# Reading a minibinder's interface with a Micromonospora DUF1876 protein

The starting design is a 94-residue minibinder that sits with one strand paired along a strand of its target and a helix resting against the neighbouring loop. The target is a DUF1876 domain-containing protein from Micromonospora, possibly just one domain of it. All the structures and binding effects we discuss come from computation, not from laboratory measurement.

Here is the target: MGKTWGVAVEYQGVPVEYPEDGSIDERVELASMTVDGESKTRITASVAAETEEQAREIGAAGIAELARSLRLPAEPVRVLVTD

And here is the starting design: MKLEELKFEDGEYIVEFKADGKPLGPLTIRFIRDKDGYLNIATRVKTLEAMKEAQEVLKEIAEYAKSQGERPRVFVFLGKSEESWKKELEEIIQ

Structure prediction before any mutation:
Amino acid sequence: MGKTWGVAVEYQGVPVEYPEDGSIDERVELASMTVDGESKTRITASVAAETEEQAREIGAAGIAELARSLRLPAEPVRVLVTD
Amino acid sequence: MKLEELKFEDGEYIVEFKADGKPLGPLTIRFIRDKDGYLNIATRVKTLEAMKEAQEVLKEIAEYAKSQGERPRVFVFLGKSEESWKKELEEIIQ
């Protein structure tokens, strides 16, 4: 039986394309910040997993798929896992 | 709402937005001044479509604020919880 983890992945830039239906998973949140002409986007997901490492792998993979659909850069700036 | 009507005082302001003739509002925009001298301009939206429009609108507000001598920092949040976006904003600012 696993735990619920918070997995956040941070990218340079802001979403460029948006899915036509406009829906997102209820467990996903996005936050974009722009300052002095620089932008970053953080995508956060709740992930059920037994370990932090497993949560990071599951969460990062799912977030990367969403980030790709939004045309964010493939390489994240930061990945965070919280309990 | 016209940009020149904005006063950039701390608080929440409700505006009506439209995209392609379709209303997106009301949209609540928060202005929060912090100790580092930023005018933080933040909003929350419920859909990715609204996020696209909100980013464009807040960019215009930020450009106007900068022309008026402010140092703007723009935030757009997408999520289901009113509490979660306020919590995240507080964590980022301070």

On the binder's fifth strand, Val74, Val76 and Leu78 form backbone hydrogen bonds with target Thr34, Ser32 and Leu30. On its first helix, Leu48, Met51, Lys52 and Gln55 gather around target Tyr18. Binder Arg71 adds a salt bridge to target Asp36. Every substitution is in the binder, and each trial is built on and compared with the running best.

## Leucine 48 to glutamine, glutamine 55 to glutamate

We begin with leucine 48 to glutamine and glutamine 55 to glutamate, and the predicted effect is strongly negative. Binder Leu48 packs against target Tyr18, Pro19, Gly22 and Ile24, while Gln55 hydrogen-bonds to target Tyr18 and Ser32. The variant has no reliable placement. Polarity in a greasy patch could be responsible, as could the new charge beside an acidic target.

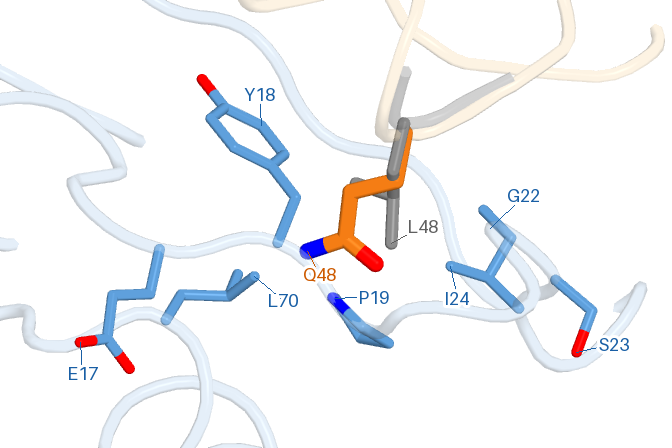
Leucine 48 to glutamine, laid onto the earlier pose near target Tyr18, Pro19 and Ile24, with the old side chain gray, the new one orange and target residues blue. Throughout, dashed lines are the polar contacts of just the one model drawn; the text goes by what most predictions agree on, which may be fewer bonds.

## Leucine 48 to arginine, glutamate 88 to glutamine

Leucine 48 to arginine, with glutamate 88 to glutamine, has a large negative predicted effect. Again, no trustworthy pose emerges. Binder Glu88, on the second helix, only grazes target Ala31 and Arg42, so suspicion falls on putting a charge where leucine packs, although the pair cannot be separated.

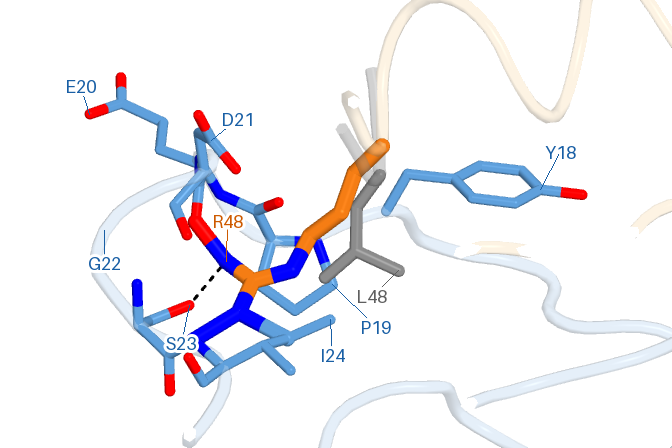
Leucine 48 to arginine beside the target loop from Tyr18 to Ile24.

## Glutamine 55 to valine

For glutamine 55 to valine alone, the predicted effect is strongly negative. The complex becomes too uncertain to read. Valine cannot make glutamine's hydrogen bonds to target Tyr18 and Ser32, and its branched shape suits helices poorly; either may contribute.

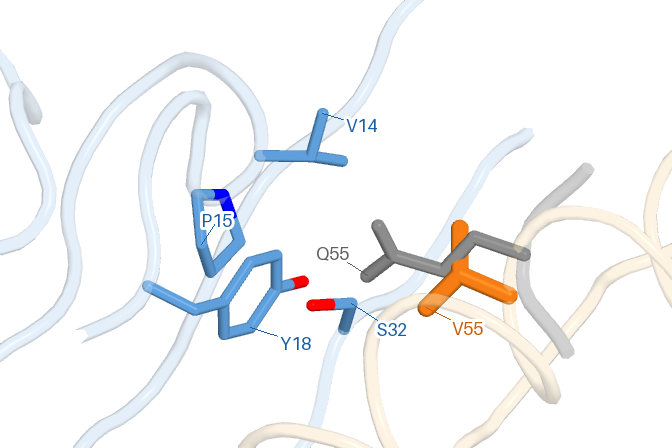
Glutamine 55 to valine, with target Tyr18 and Ser32.

## Lysine 80 to aspartate

Changing lysine 80 to aspartate gives a sharply negative predicted effect. This loop lysine has no consistent target contact, yet the variant cannot be placed with confidence. The contacts offer no explanation, but repulsion from nearby target Glu26 is plausible.

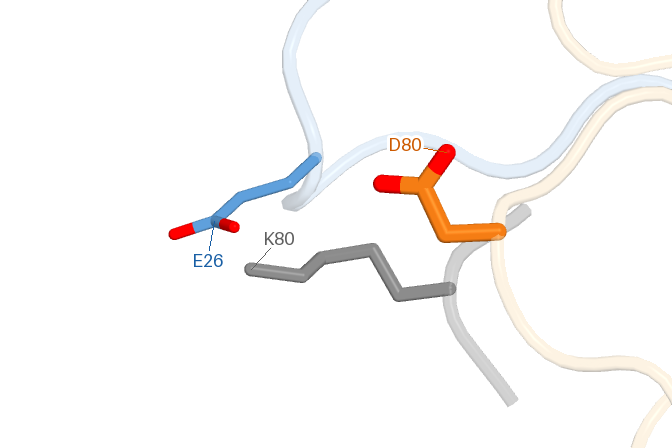
Lysine 80 to aspartate, with target Glu26.

## Tyrosine 38 to phenylalanine, leucine 48 to phenylalanine

With tyrosine 38 to phenylalanine and leucine 48 to phenylalanine, the predicted effect is neutral. Position 38, on the fourth strand, still touches target Val35. Binder Phe48 keeps leucine's partners, adds target Ser23, Leu30 and Leu70, and forms a backbone hydrogen bond with Gly22, while binder Met51 loses target Leu30. The wider footprint brings no net gain, so the starting design remains the running best.

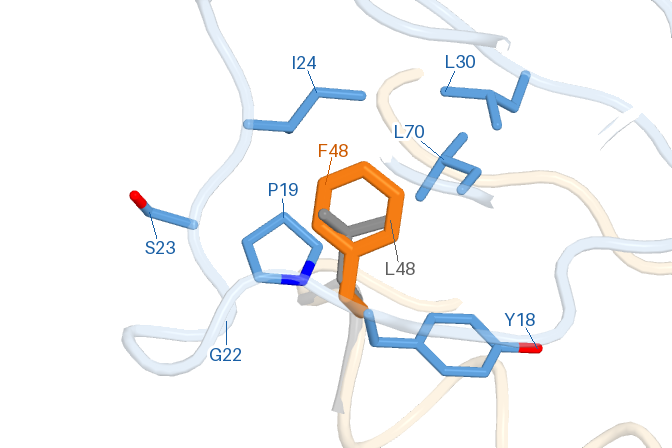
Leucine 48 to phenylalanine among target Tyr18, Pro19, Ile24, Leu30 and Leu70.

## Leucine 78 to valine

Next is leucine 78 to valine, whose predicted effect is positive. Both side chains pack against target Leu30, and the backbone hydrogen bond to it persists. Elsewhere, binder Met51 gains target Pro15 and binder Leu48 leaves target Tyr18. Valine favors strands, so it may steady the paired edge while staying hydrophobic. This becomes the running best.

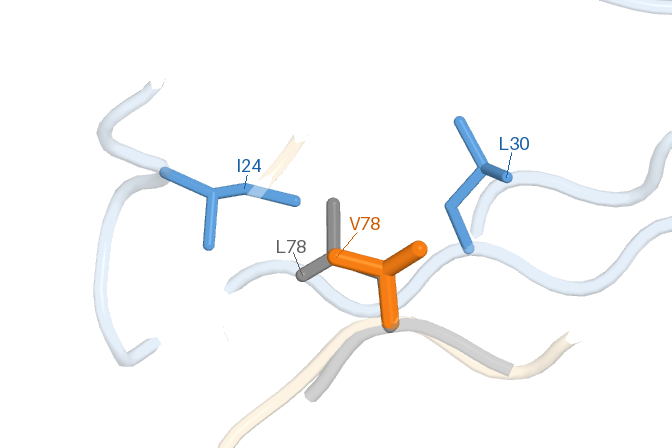
Leucine 78 to valine, with target Ile24 and Leu30.

## Glycine 79 to threonine

Glycine 79 to threonine has a positive predicted effect. Where glycine hardly reaches target Glu29, threonine packs against it and makes a hydrogen bond. Binder Lys80 now bonds to the backbone of target Ile24, binder Gln55 bonds to target Ser32, and Leu48 takes over from Met51 against target Leu30. Threonine probably helps both by stiffening the strand and by offering a hydroxyl to the carboxylate. We carry it forward alongside Val78.

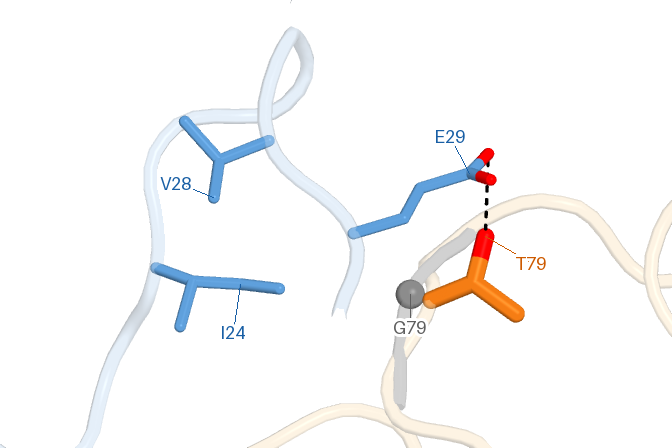
Glycine 79 to threonine, with target Ile24, Val28 and Glu29.

## Proline 72 to asparagine, valine 76 to phenylalanine

The predicted effect of proline 72 to asparagine with valine 76 to phenylalanine is heavily negative. Position 72 is marginal to the interface before and after. Binder Phe76 keeps the backbone bond to target Ser32 and now packs against it, but the Gln55 bond to that serine disappears. Binder Leu48 and Arg73 also lose target Leu30 and Met33, respectively. The ring may crowd the interface, or losing proline may loosen the strand.

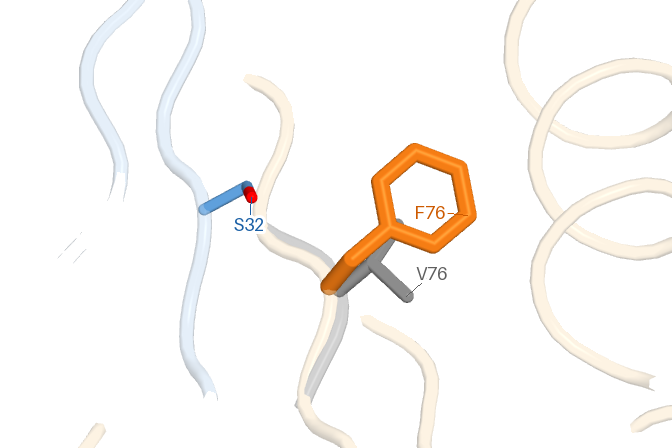
Valine 76 to phenylalanine, with target Ser32.

## Serine 84 to aspartate

Serine 84 to aspartate is negative in its predicted effect. The serine, on the second helix, lightly touches target Glu29. Aspartate keeps no stable contact, and binder Leu48 loses target Leu70. Repulsion between neighbouring carboxylates is a reasonable reading.

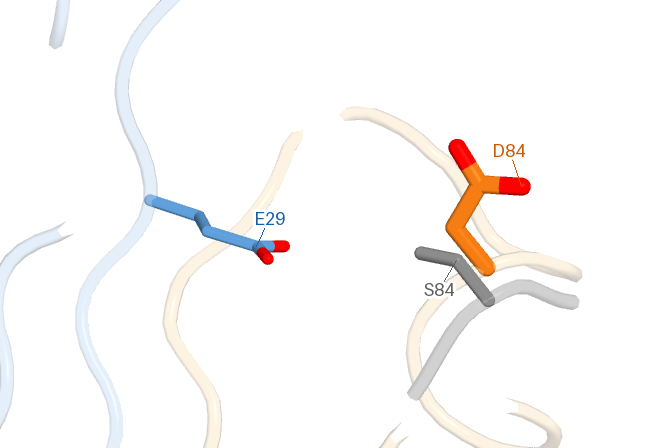
Serine 84 to aspartate, with target Glu29.

## Methionine 51 to tryptophan

When we change methionine 51 to tryptophan, the predicted effect is strongly negative. Methionine packs against target Pro15 and Tyr18; tryptophan keeps both and adds Val14. Contacts alone do not explain this. Perhaps a flexible chain fits here where a broad, rigid ring causes strain.

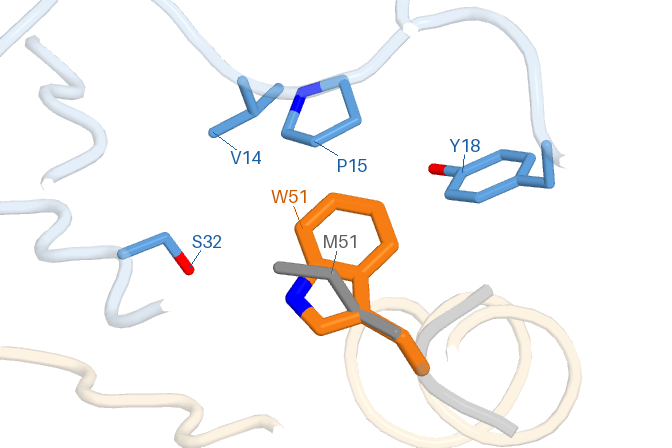
Methionine 51 to tryptophan among target Val14, Pro15 and Tyr18.

## Glutamate 49 to arginine, phenylalanine 75 to arginine

Together, glutamate 49 to arginine and phenylalanine 75 to arginine have a positive predicted effect. Binder Glu49 only brushes target Gly22, whereas Arg49 hydrogen-bonds to the backbone of target Glu20. Arg75 packs against target Met33, as phenylalanine does.

Further away, binder Tyr38 gains a hydrogen bond to target Asp36, and binder Glu88 trades an unfavorable approach to target Glu29 for a salt bridge with Arg42. Binder Leu48 loses target Leu70. Added positive charge plausibly suits this acidic target, but neither arginine can take the credit alone. Both join the running best.

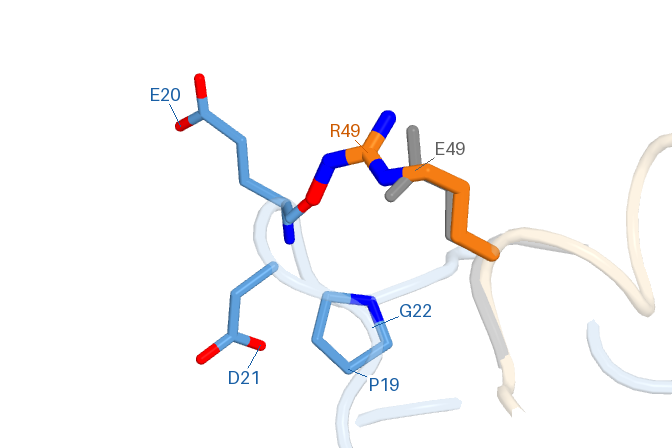
Glutamate 49 to arginine beside target Pro19, Glu20, Asp21 and Gly22.

## Threonine 47 to lysine, serine 84 to lysine

Threonine 47 to lysine plus serine 84 to lysine produces a large negative predicted effect. Loop position 47 scarcely touches target Gly22 either way. In the running best, Ser84 hydrogen-bonds to target Glu29, but Lys84 merely packs against it. Binder Thr79 loses that glutamate too, and Arg49 loses its bond to target Glu20.

New contacts, from binder Phe77 to target Glu29 and Leu30 and from Gln55 to target Tyr18, do not compensate. Whichever lysine is responsible, positive charge seems to need the right placement.

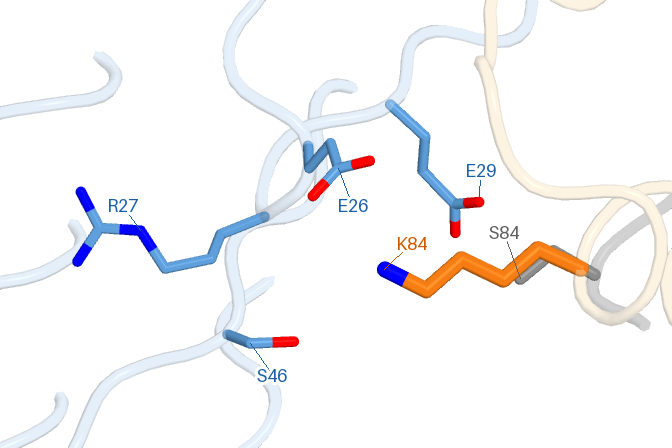
Serine 84 to lysine near target Glu26, Arg27 and Glu29.

## Valine 78 to aspartate

For valine 78 to aspartate, the predicted effect is severely negative. Valine lies against target Ile24 and Leu30 and pairs with the Leu30 backbone; with aspartate, no dependable pose remains. Burying a carboxylate against those hydrocarbons is probably costly, and aspartate is a poor strand former.

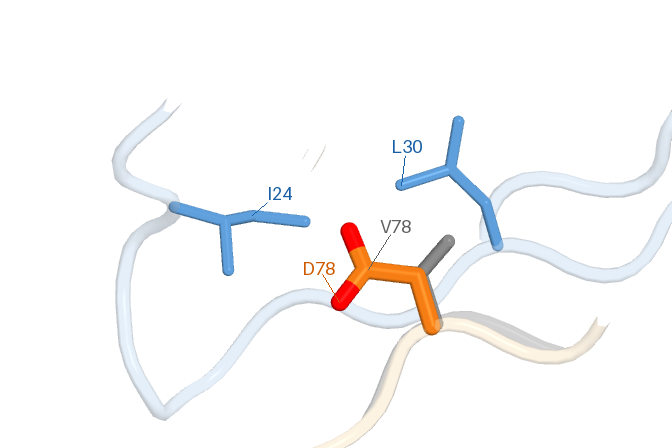
Valine 78 to aspartate, laid onto the earlier pose with target Ile24 and Leu30.

## Lysine 80 to arginine

Lysine 80 to arginine has an essentially neutral predicted effect. Arginine preserves the hydrogen bond to the backbone of target Ile24 and adds packing against Ile24 and Glu26. Set beside the aspartate trial, this suggests that charge matters more here than exact shape. We keep lysine.

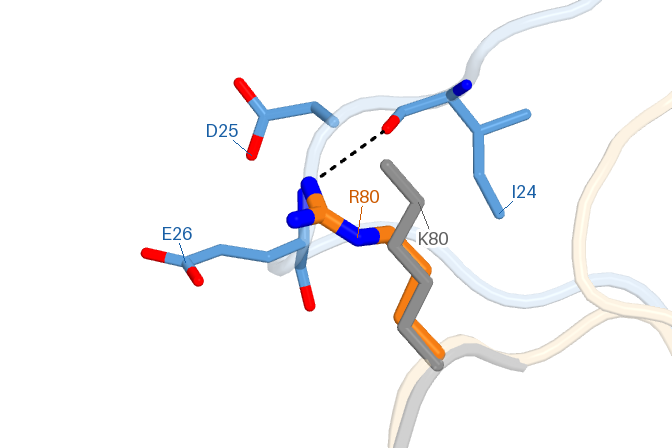
Lysine 80 to arginine, with target Ile24, Asp25 and Glu26.

## Leucine 48 to tryptophan

With leucine 48 to tryptophan, the predicted effect is negative. Leucine here touches target Pro19, Gly22 and Leu30. Tryptophan also reaches Tyr18, Ile24, Leu66 and Leu70, and hydrogen-bonds to the Ser23 backbone. Binder Gln55 and Lys80 gain contacts too, but Arg49 loses its bond to target Glu20. Since phenylalanine is tolerated in an earlier pair, tryptophan may exceed the comfortable size.

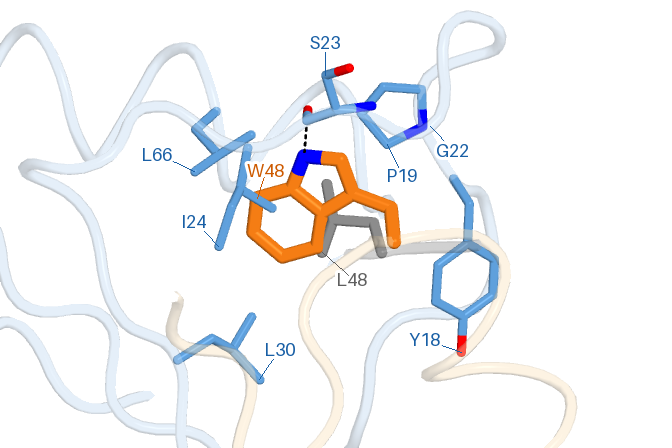
Leucine 48 to tryptophan among target Tyr18, Pro19, Ile24, Leu30 and Leu66.

## Lysine 52 to isoleucine, threonine 79 to isoleucine

Combining lysine 52 to isoleucine with threonine 79 to isoleucine has a strongly negative predicted effect. The binder adopts a different pose. Position 52 no longer rests on target Tyr18, and position 79 exchanges its hold on target Glu29 for packing against Ala31. Losing the hydroxyl could explain this, but so could losing lysine's reach and charge.

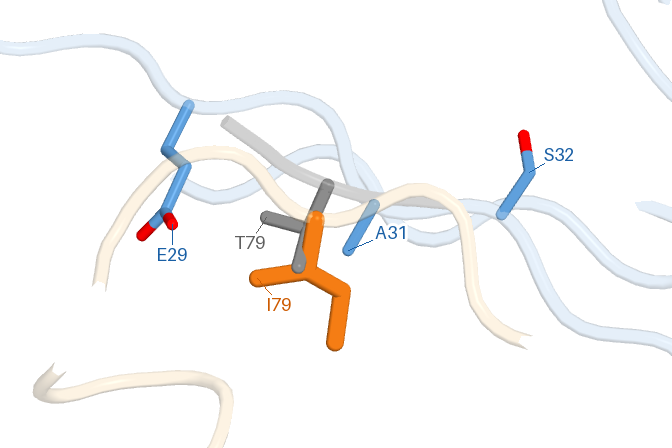
Threonine 79 to isoleucine, with the old binder laid onto the new pose near target Glu29, Ala31 and Ser32.

## Valine 74 to histidine

Valine 74 to histidine comes out neutral in predicted effect. The backbone bond to target Thr34 survives, and histidine adds packing there. Binder Phe77 gains target Glu29 and Leu30, while Gln55 loses its bond to target Ser32, which suggests that this bond alone is not decisive. Valine stays.

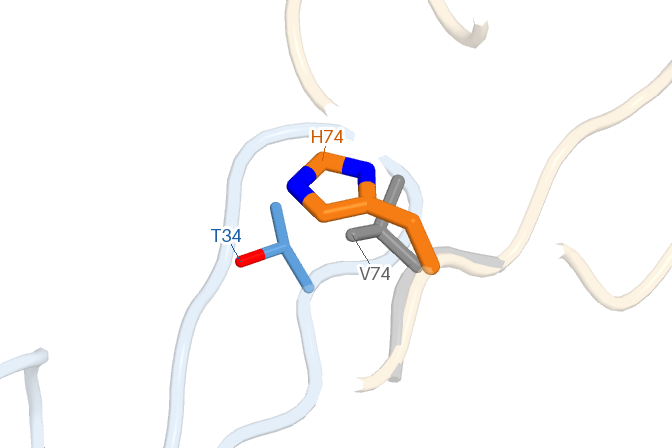
Valine 74 to histidine, with target Thr34.

## The resulting design

The overall best carries leucine 78 to valine, glycine 79 to threonine, glutamate 49 to arginine and phenylalanine 75 to arginine. Its interface is modelled with confidence, and the predicted effect relative to the start is strongly positive.

Its sequence is: MKLEELKFEDGEYIVEFKADGKPLGPLTIRFIRDKDGYLNIATRVKTLRAMKEAQEVLKEIAEYAKSQGERPRVRVFVTKSEESWKKELEEIIQ

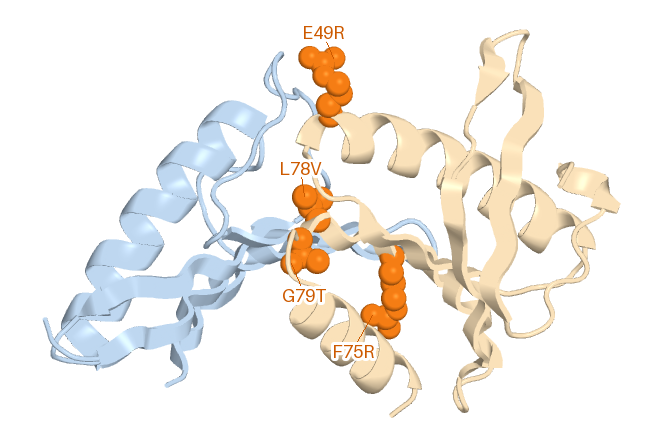
The whole final complex, with the target pale blue, the binder pale orange and the side chains that differ from the start as orange spheres.

## What this target wants

The predictions favor a binder strand paired through positions 74, 76 and 78 with target Thr34, Ser32 and Leu30. Position 78 does best with a compact hydrophobic side chain, and threonine at 79 serves target Glu29, joined by serine at 84. Position 74 accepts histidine, while bulk at 76 is suspect.

Against the target loop around Tyr18, the predictions favor a moderately sized hydrophobic residue at binder position 48, methionine at 51, and keeping Lys52 and Gln55. Around the edges, they favor lysine or arginine at 80 and the arginine pair at 49 and 75. Salt bridges from binder Arg71 to target Asp36 and from binder Glu88 to target Arg42 complete the modelled interface.

They disfavor aspartate at binder positions 78, 80 and 84, tryptophan at 48 and 51, and valine at 55. Polar residues at 48 are also doubtful, though tried only in pairs. On this target, neither extra contact nor extra positive charge guarantees better predicted binding.